The starting design is a nanobody modelled against the dimerisation and phosphoacceptor domain of a Pedobacter histidine kinase. It lies across a largely helical surface, with CDR2 supplying much of the contact and CDR1, CDR3 and the framework adding the rest. All structures and binding outcomes here are computed predictions, and none has been measured in an assay.

Target sequence: MDRIEDRLLSMISHQVRRYLGNIKGIFIVIDASEPEEAAFAEMKGVLRESIECLEESIRRMEKELKDKIGAKN

Starting nanobody: QVQLVESGGGLVQAGGSLRLSCAASESLDSFDLIGWFRQAPGPEREFVATIFLLFSFLYYRNSVKGRFTISRDNAKNTVYLQMNNMKPEDTAVYYCAALHDEEDPNHDGGNYWGQGTQVTVSS

Here is the predicted structure of the unmutated complex.
Amino acid sequence: MDRIEDRLLSMISHQVRRYLGNIKGIFIVIDASEPEEAAFAEMKGVLRESIECLEESIRRMEKELKDKIGAKN
Amino acid sequence: QVQLVESGGGLVQAGGSLRLSCAASESLDSFDLIGWFRQAPGPEREFVATIFLLFSFLYYRNSVKGRFTISRDNAKNTVYLQMNNMKPEDTAVYYCAALHDEEDPNHDGGNYWGQGTQVTVSS
């Protein structure tokens, strides 16, 4: 935990894991619902938001890592 | 190991109320999802109500909307299901379930289940 890269990767992994976990949970509930189509329709918005947040987190992580690597050059 | 302990089940008359509790062995903020499923006589558990903790999003089975309320007390690591205006078709074993984002190889995909508590609604 002394290196900045290790700290950043740990923080980044926990953000990605939270959004991914939420997506997995939504599908667990859909799979246990009847009818599944109605559950999907009601949760579609929060599912989309989770995916968008995950995508943004990945973009931010990539930019930070590229900036750190460039600064060391 | 995450442990979930349900309590509060019992016998109630139709139209009555019960409150179920699910005490978790760790902070509720460590879960992605926690909620309630039930199993009547028959092969499949069905979803009842859940909290998705990242967005504090609550979701209910249609047949219980307006009658059941899920809530939490983070200080006690406990999730509640308040069941009002109960009907005979609510009779089931109620299970607390949680999804935990962890890498423990002893858990099947990170899903944890309590032992269940019997709820019986008499007409």

Residues are numbered sequentially along each chain, with no antibody scheme. Each round makes substitutions in the working design, the best nanobody so far.

The first round is Asp32Asn/Phe52Leu. Asp32 in CDR1 rests on the target's Gly21, and Phe52 in CDR2 covers target Gly25, Ile26, Val29 and Met43. The variant is predicted to bind about as well as the working design, which stays. Leu52 touches only target Ile26 and Val46, while Asn32 hydrogen-bonds to the backbone of target Arg18, perhaps offsetting that loss and two hydrogen bonds broken elsewhere.

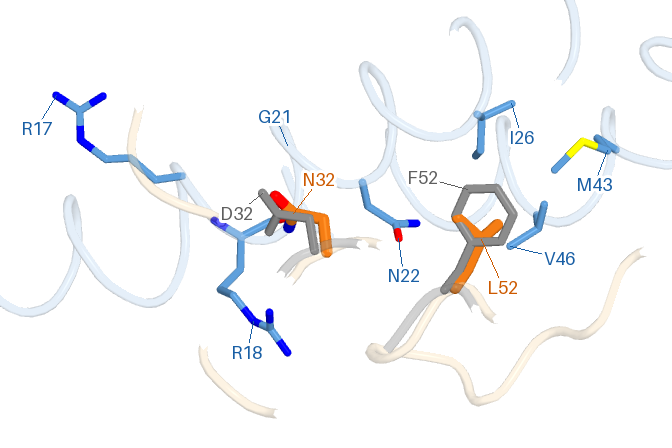
Asp32Asn/Phe52Leu near target Arg18, Gly21, Ile26 and Val46, with old side chains gray, new ones orange and target residues blue. Dashes in these pictures mark polar contacts in a single prediction; the description keeps to bonds found in a majority of the models.

Asp101Phe/Glu103Ile alters CDR3, where Asp101 grazes target Arg17 and Arg18 and Glu103 has no lasting contact. The model rates this an equally good binder, and it is not kept. Phe101 lies against both arginines and Ile103 brushes target Arg17, but nonpolar contact at this charged edge seems worth little.

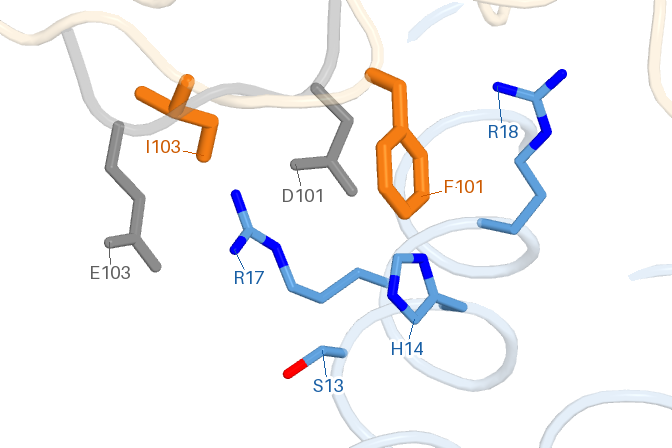
Asp101Phe/Glu103Ile beside target Arg17 and Arg18.

Phe52Leu/Glu103Asn replaces the ring over the target's nonpolar patch and the uninvolved glutamate. Computationally, it binds less well than the working design. Asn103 reaches target Ser13 and Arg17, but Leu52 loses target Val29 and Met43. Leucine probably cannot span the surface that the ring covers.

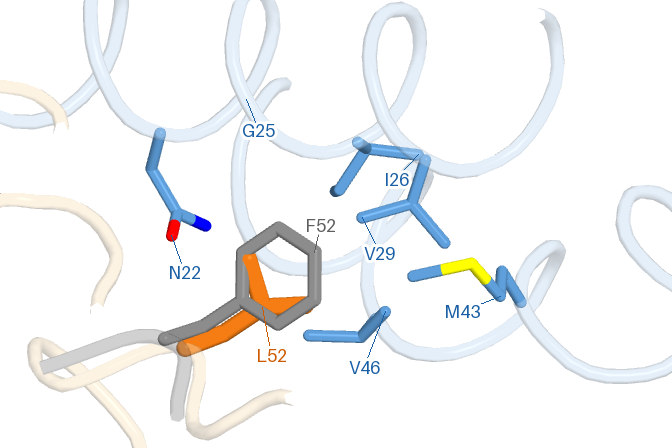
Phe52Leu among target Gly25, Ile26, Val29 and Met43.

In Leu54Ala/Leu99Lys, the CDR2 leucine starts against target Arg18, Tyr19 and Asn22, and the CDR3 leucine against target Lys24 and Ile28. The result is a weaker predicted binder. Ala54 loses contact, Lys99 keeps only target Ile28, and the nanobody shifts, breaking the backbone hydrogen bond from its Phe47 to target Ala32. Lost packing and repulsion from target Lys24 are both plausible causes.

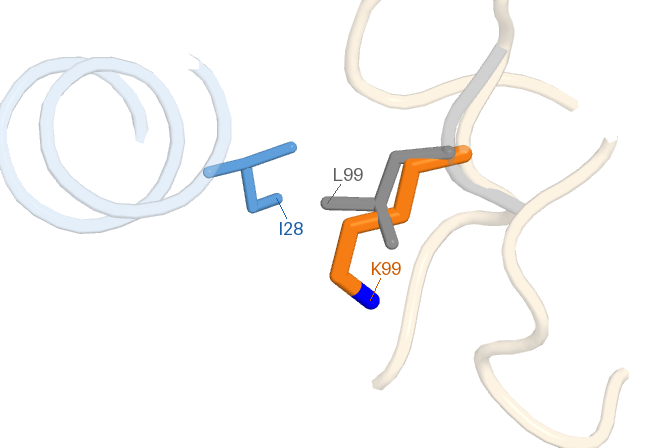
Leu99Lys at target Ile28, with the old binder laid onto the new pose.

Phe52Leu/Leu54Tyr changes two CDR2 residues that together cover the target's helix from Arg18 to Val29. Against the working design, this is probably the weaker binder. Leu52 holds only target Asn22 and Ile26, and Tyr54 keeps target Arg18 and Tyr19 but loses Asn22. Added bulk at one position apparently does not replace bulk removed at the other.

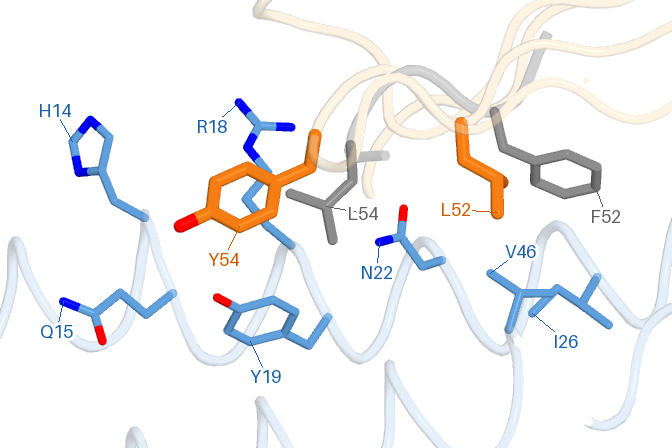
Phe52Leu/Leu54Tyr near target Arg18, Tyr19, Asn22 and Ile26.

Leu54Phe/Leu99Arg returns to the leucines beside target Tyr19 and Ile28, respectively. The modelled binding compares unfavorably with the working design's. The pose moves, Phe54 only skims target Arg17 and Arg18, and Arg99 retains target Ile28 without Lys24. The ring may fit poorly, and a positive charge again seems ill suited to a lysine neighbor.

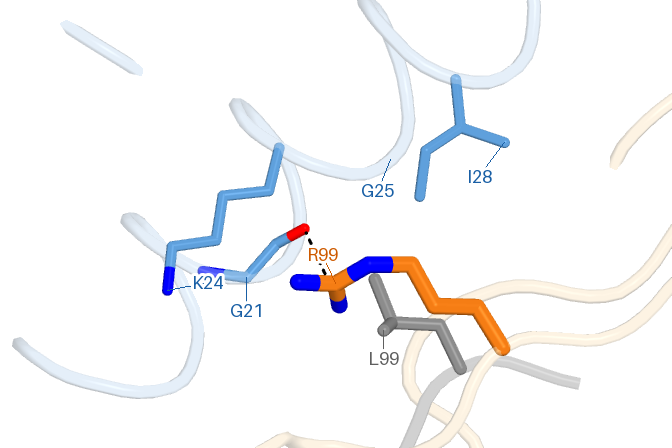
Leu99Arg near target Lys24 and Ile28.

Leu33Asp/Leu54Ser replaces the CDR1 leucine lying on target Gly25 and the leucine beside target Tyr19. This variant is expected to bind more weakly. Both new side chains make only glancing contact, and the binder's Phe55 leaves target Tyr19. Short polar groups probably cover this helix poorly, and a glycine offers no side chain to pair with a carboxylate.

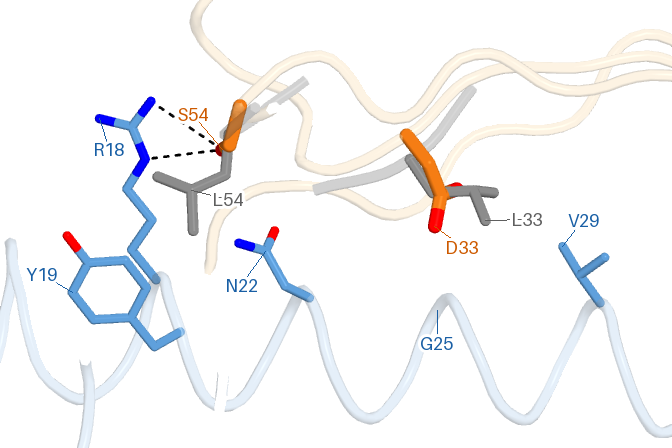
Leu33Asp/Leu54Ser near target Tyr19, Asn22 and Gly25.

Asp32Asn/Leu33Gly changes the CDR1 pair over target Gly21 and Gly25. It is probably as good a binder as the working design, which remains the original. Asn32 stays on target Gly21, Gly33 touches nothing consistently, and the binder's Leu99 loses its packing. The contacts do not explain why these losses are tolerated.

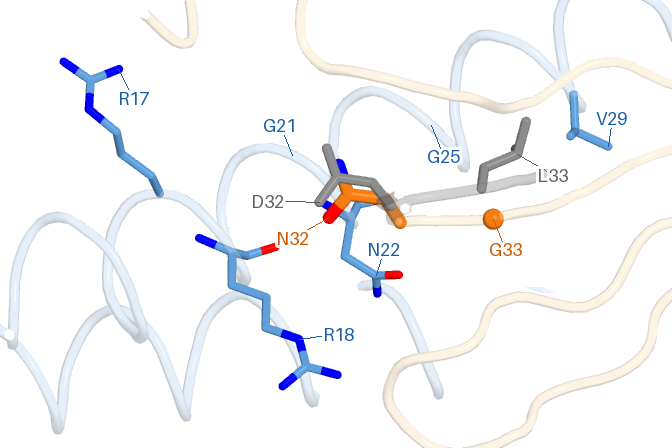
Asp32Asn/Leu33Gly opposite target Gly21 and Gly25.

Leu33Phe/Phe57Tyr alters the leucine on target Gly25 and a CDR2 ring on target Met43 and Val46. Computationally, it binds better and becomes the working design. Phe33 extends to target Ile28, while Tyr57 keeps the old packing and hydrogen-bonds to the backbone of target Glu42. Glycine leaves room on a helix for a flat ring, which may favor Phe33, though either substitution could supply the gain.

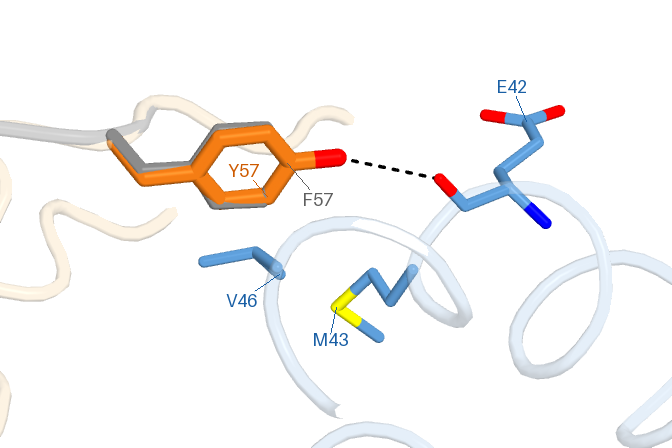
Phe57Tyr beside target Glu42, Met43 and Val46.

Next is Tyr59Phe/Asn111Leu. Tyr59 in CDR2 lies on target Val29, Ala39, Glu42 and Met43, and Asn111 in CDR3 grazes target Ile28. The variant is a stronger predicted binder, and both substitutions are carried forward. Phe59 keeps the same neighbors, Leu111 still touches lightly, and the binder's Phe33 reaches target Val29, although Tyr57 loses its hydrogen bond. Shedding polar groups beside nonpolar surface may lower the cost of displacing water.

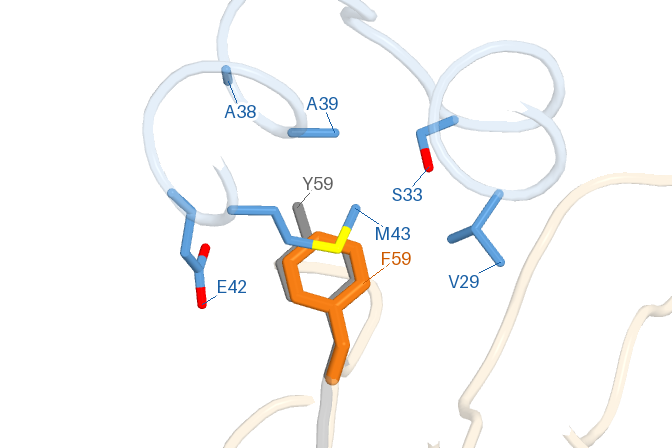
Tyr59Phe among target Val29, Ala39, Glu42 and Met43.

Leu53Ile/Tyr57Asn changes a CDR2 leucine with no regular contact and the tyrosine on target Met43 and Val46. It is probably the stronger binder and takes over as the working design. Ile53 brushes target Arg18, and Asn57 keeps only target Val46, which the binder's Phe59 now reaches too. In CDR1, the Phe31 backbone hydrogen-bonds to target Arg18 and Asp32 forms a salt bridge with it. The benefit may come indirectly, from resettled loops.

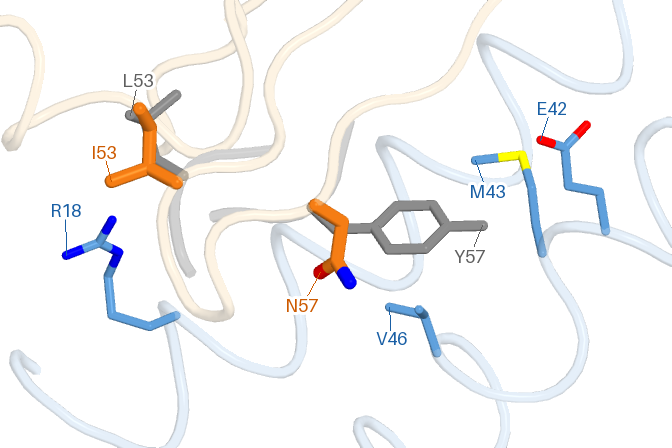
Leu53Ile/Tyr57Asn near target Arg18, Met43 and Val46.

Phe55Tyr/Phe59Leu alters two CDR2 rings, the first on target Tyr19 and Glu49, the second on target Glu42, Met43 and Val46. Modelled binding is far poorer than the working design's. Tyr55 has no stable contact and Leu59 holds only target Met43. Both changes look conservative, but the added hydroxyl, the missing ring or both apparently unseat the loop.

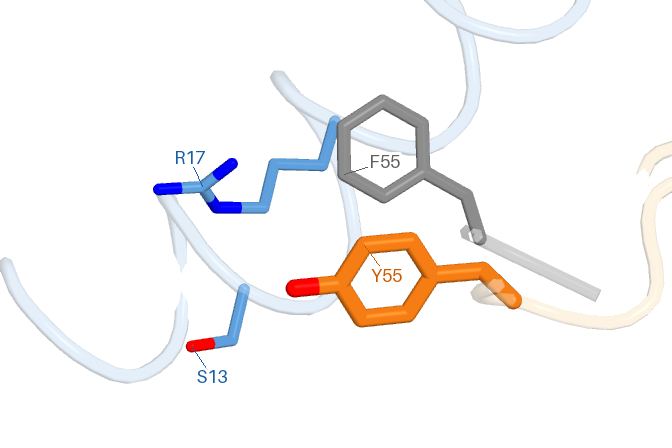
Phe55Tyr with target Ser13 and Arg17, the old binder laid onto the new pose.

Asp101Ser/Gly109Glu moves a charge within CDR3. Asp101 now forms salt bridges with target Arg17 and Lys24, and Gly109 just reaches that lysine. The variant is predicted to be equally effective and is not adopted. Ser101 gives up the bridges while Glu109 makes one to target Lys24, so one acid may stand in for another.

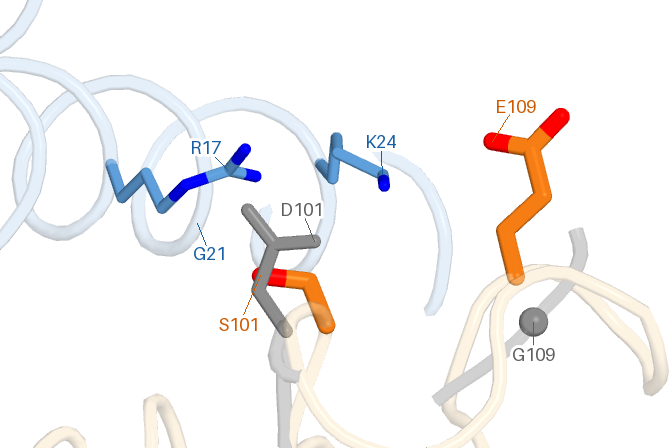
Asp101Ser/Gly109Glu near target Arg17 and Lys24.

Thr50Trp/Phe59Arg replaces a CDR2 threonine at the edge of target Val29 and the ring on target Glu42, Met43 and Val46. This is probably a much weaker binder than the working design. Trp50 packs against target Ile26, Val29 and Met43, but Arg59 keeps only target Val46, the pose shifts, and CDR1 loses its bonds to target Arg18. Crowding, or a charge on nonpolar surface, could be responsible.

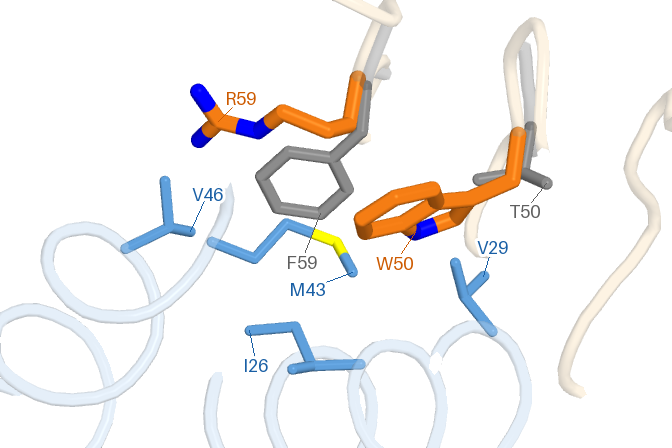
Thr50Trp/Phe59Arg near target Ile26, Val29, Met43 and Val46, with the old binder laid onto the new pose.

Phe33Trp/Leu99Asn changes two residues that share target Ile28, the ring also covering target Gly25 and the leucine target Lys24. Computationally, it binds less well. Trp33 finds no new partners, Asn99 merely brushes target Gly21, and the binder's Leu54 loses target Arg18 and Asn22. The larger ring seems unable to repay the lost leucine packing.

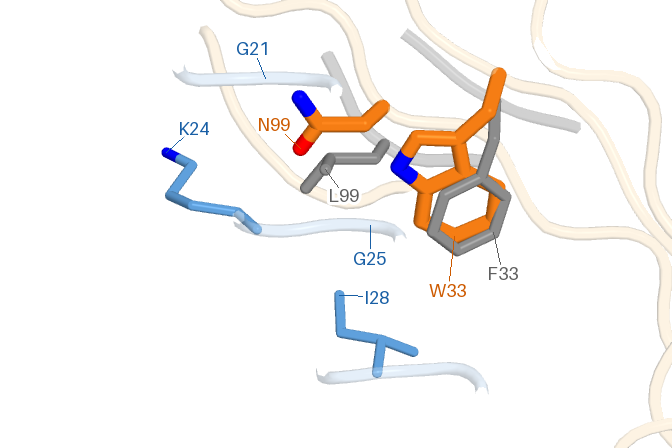
Phe33Trp/Leu99Asn along target Gly21, Lys24, Gly25 and Ile28.

In Phe52Leu/Asn57Tyr, the phenylalanine begins on target Asn22, Gly25, Ile26, Val29 and Met43, and the asparagine on target Val46. The variant is a far weaker predicted binder. Tyr57 regains its hydrogen bond to the backbone of target Glu42, but Leu52 touches only target Ile26 and Val46. Reversing the earlier change at 57 may add to the cost of losing the central ring.

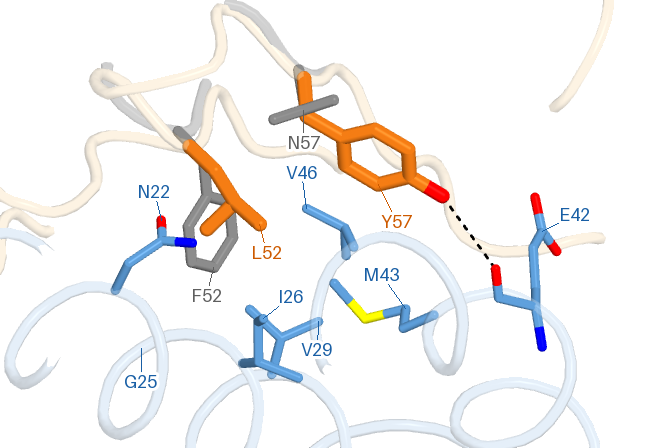
Phe52Leu/Asn57Tyr among target Ile26, Val29, Glu42, Met43 and Val46.

Leu54Arg/Phe59Met replaces the leucine on target Arg18, Tyr19 and Asn22 and the ring on target Glu42, Met43 and Val46. Against the working design, it is probably much the weaker binder. Arg54 sits close to target Arg18, whose bonds to CDR1 disappear, and Met59 loses target Val46. Like-charge repulsion and reduced packing may both contribute.

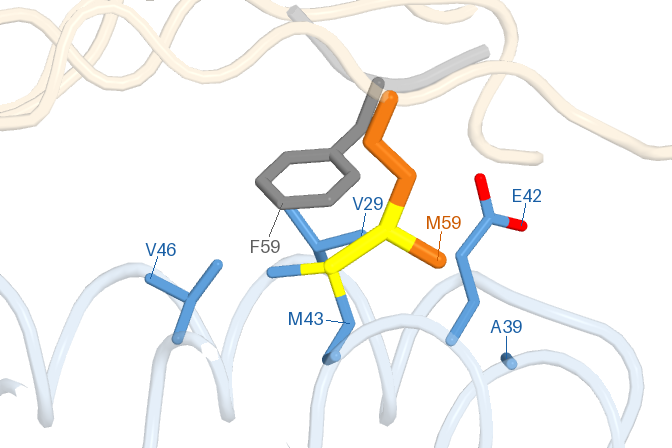
Phe59Met near target Glu42, Met43 and Val46.

Asp32Tyr/Leu111Ile changes the aspartate that bridges to target Arg18 and rests on target Gly21, and the leucine now packed against target Ile28. Its computed binding compares unfavorably with the working design's. Tyr32 adds packing and a hydrogen bond to the backbone of target Arg17 but forfeits the salt bridge, and Ile111 only grazes target Ile28. Either loss could outweigh the new contacts.

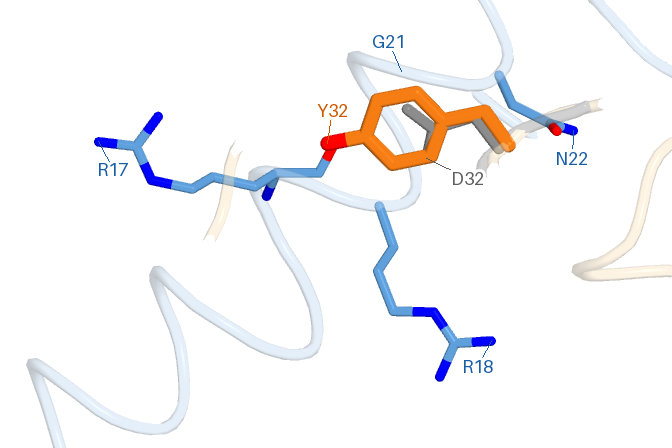
Asp32Tyr near target Arg17, Arg18 and Gly21.

Phe55Asn/Phe59Ile replaces the rings lying on target Tyr19 and Glu49 and on target Glu42, Met43 and Val46. The variant is expected to bind far more weakly. Asn55 scarcely reaches target Asn22, Ile59 keeps only target Met43, and the binder's Asp32 loses its salt bridge. The two rings probably support contacts beyond their own.

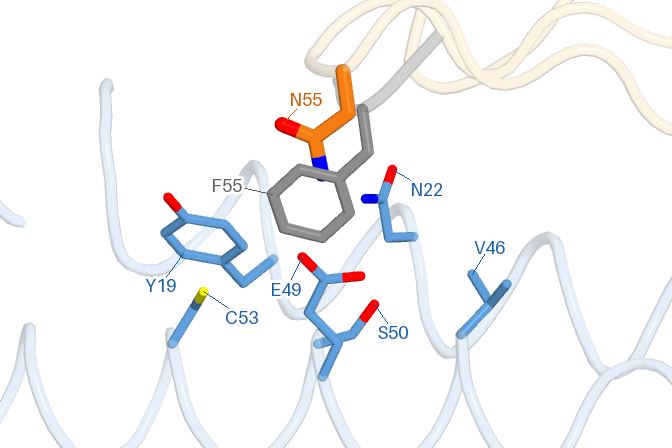
Phe55Asn near target Tyr19, Asn22 and Glu49.

The best design overall is the one from round eleven, carrying Leu33Phe/Leu53Ile/Phe57Asn/Tyr59Phe/Asn111Leu relative to the start. It is predicted to bind far better than the starting nanobody, and its interface is modelled with confidence.

Final nanobody: QVQLVESGGGLVQAGGSLRLSCAASESLDSFDFIGWFRQAPGPEREFVATIFILFSNLFYRNSVKGRFTISRDNAKNTVYLQMNNMKPEDTAVYYCAALHDEEDPNHDGGLYWGQGTQVTVSS

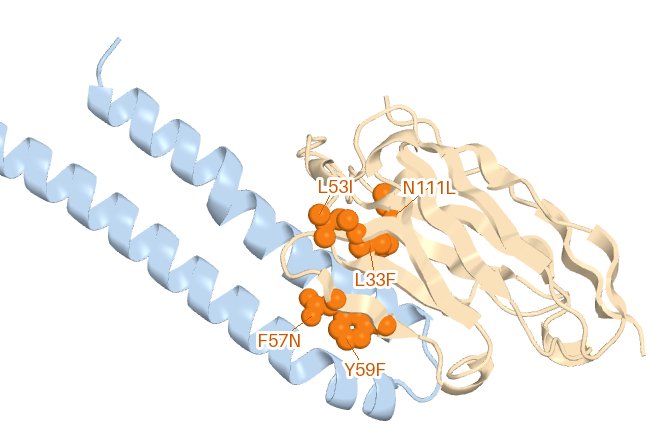
The final complex, with the target pale blue, the binder pale orange and side chains that differ from the start as orange spheres.

The predictions favor a binder that covers the target's glycine-bearing helix and neighboring nonpolar patch with flat rings. In CDR2, that means Phe52 over target Gly25, Ile26, Val29 and Met43, Phe59 on target Glu42, Met43 and Val46, and Phe55 against target Tyr19 and Glu49. The best design adds Phe33 over target Gly25 and Ile28, Leu54 beside target Tyr19, and Leu99 and Leu111 on target Ile28. Position 57 needs no ring and accepts asparagine. The framework's Phe37 and Phe47 rest on target Ala32.

Around this core the predictions favor complementary charge: the binder's Asp32 for target Arg18, a CDR3 acid near target Arg17 and Lys24, and the binder's Lys65 for target Glu42. They argue against positive side chains at binder positions 54 and 99 and against nonaromatic ones at 59. Every variant replacing Leu54, Phe55 or Leu99 fares worse in the model, as do most with leucine at 52. Because all substitutions come in pairs, these preferences are inferred from recurring patterns, and no single substitution's effect is isolated.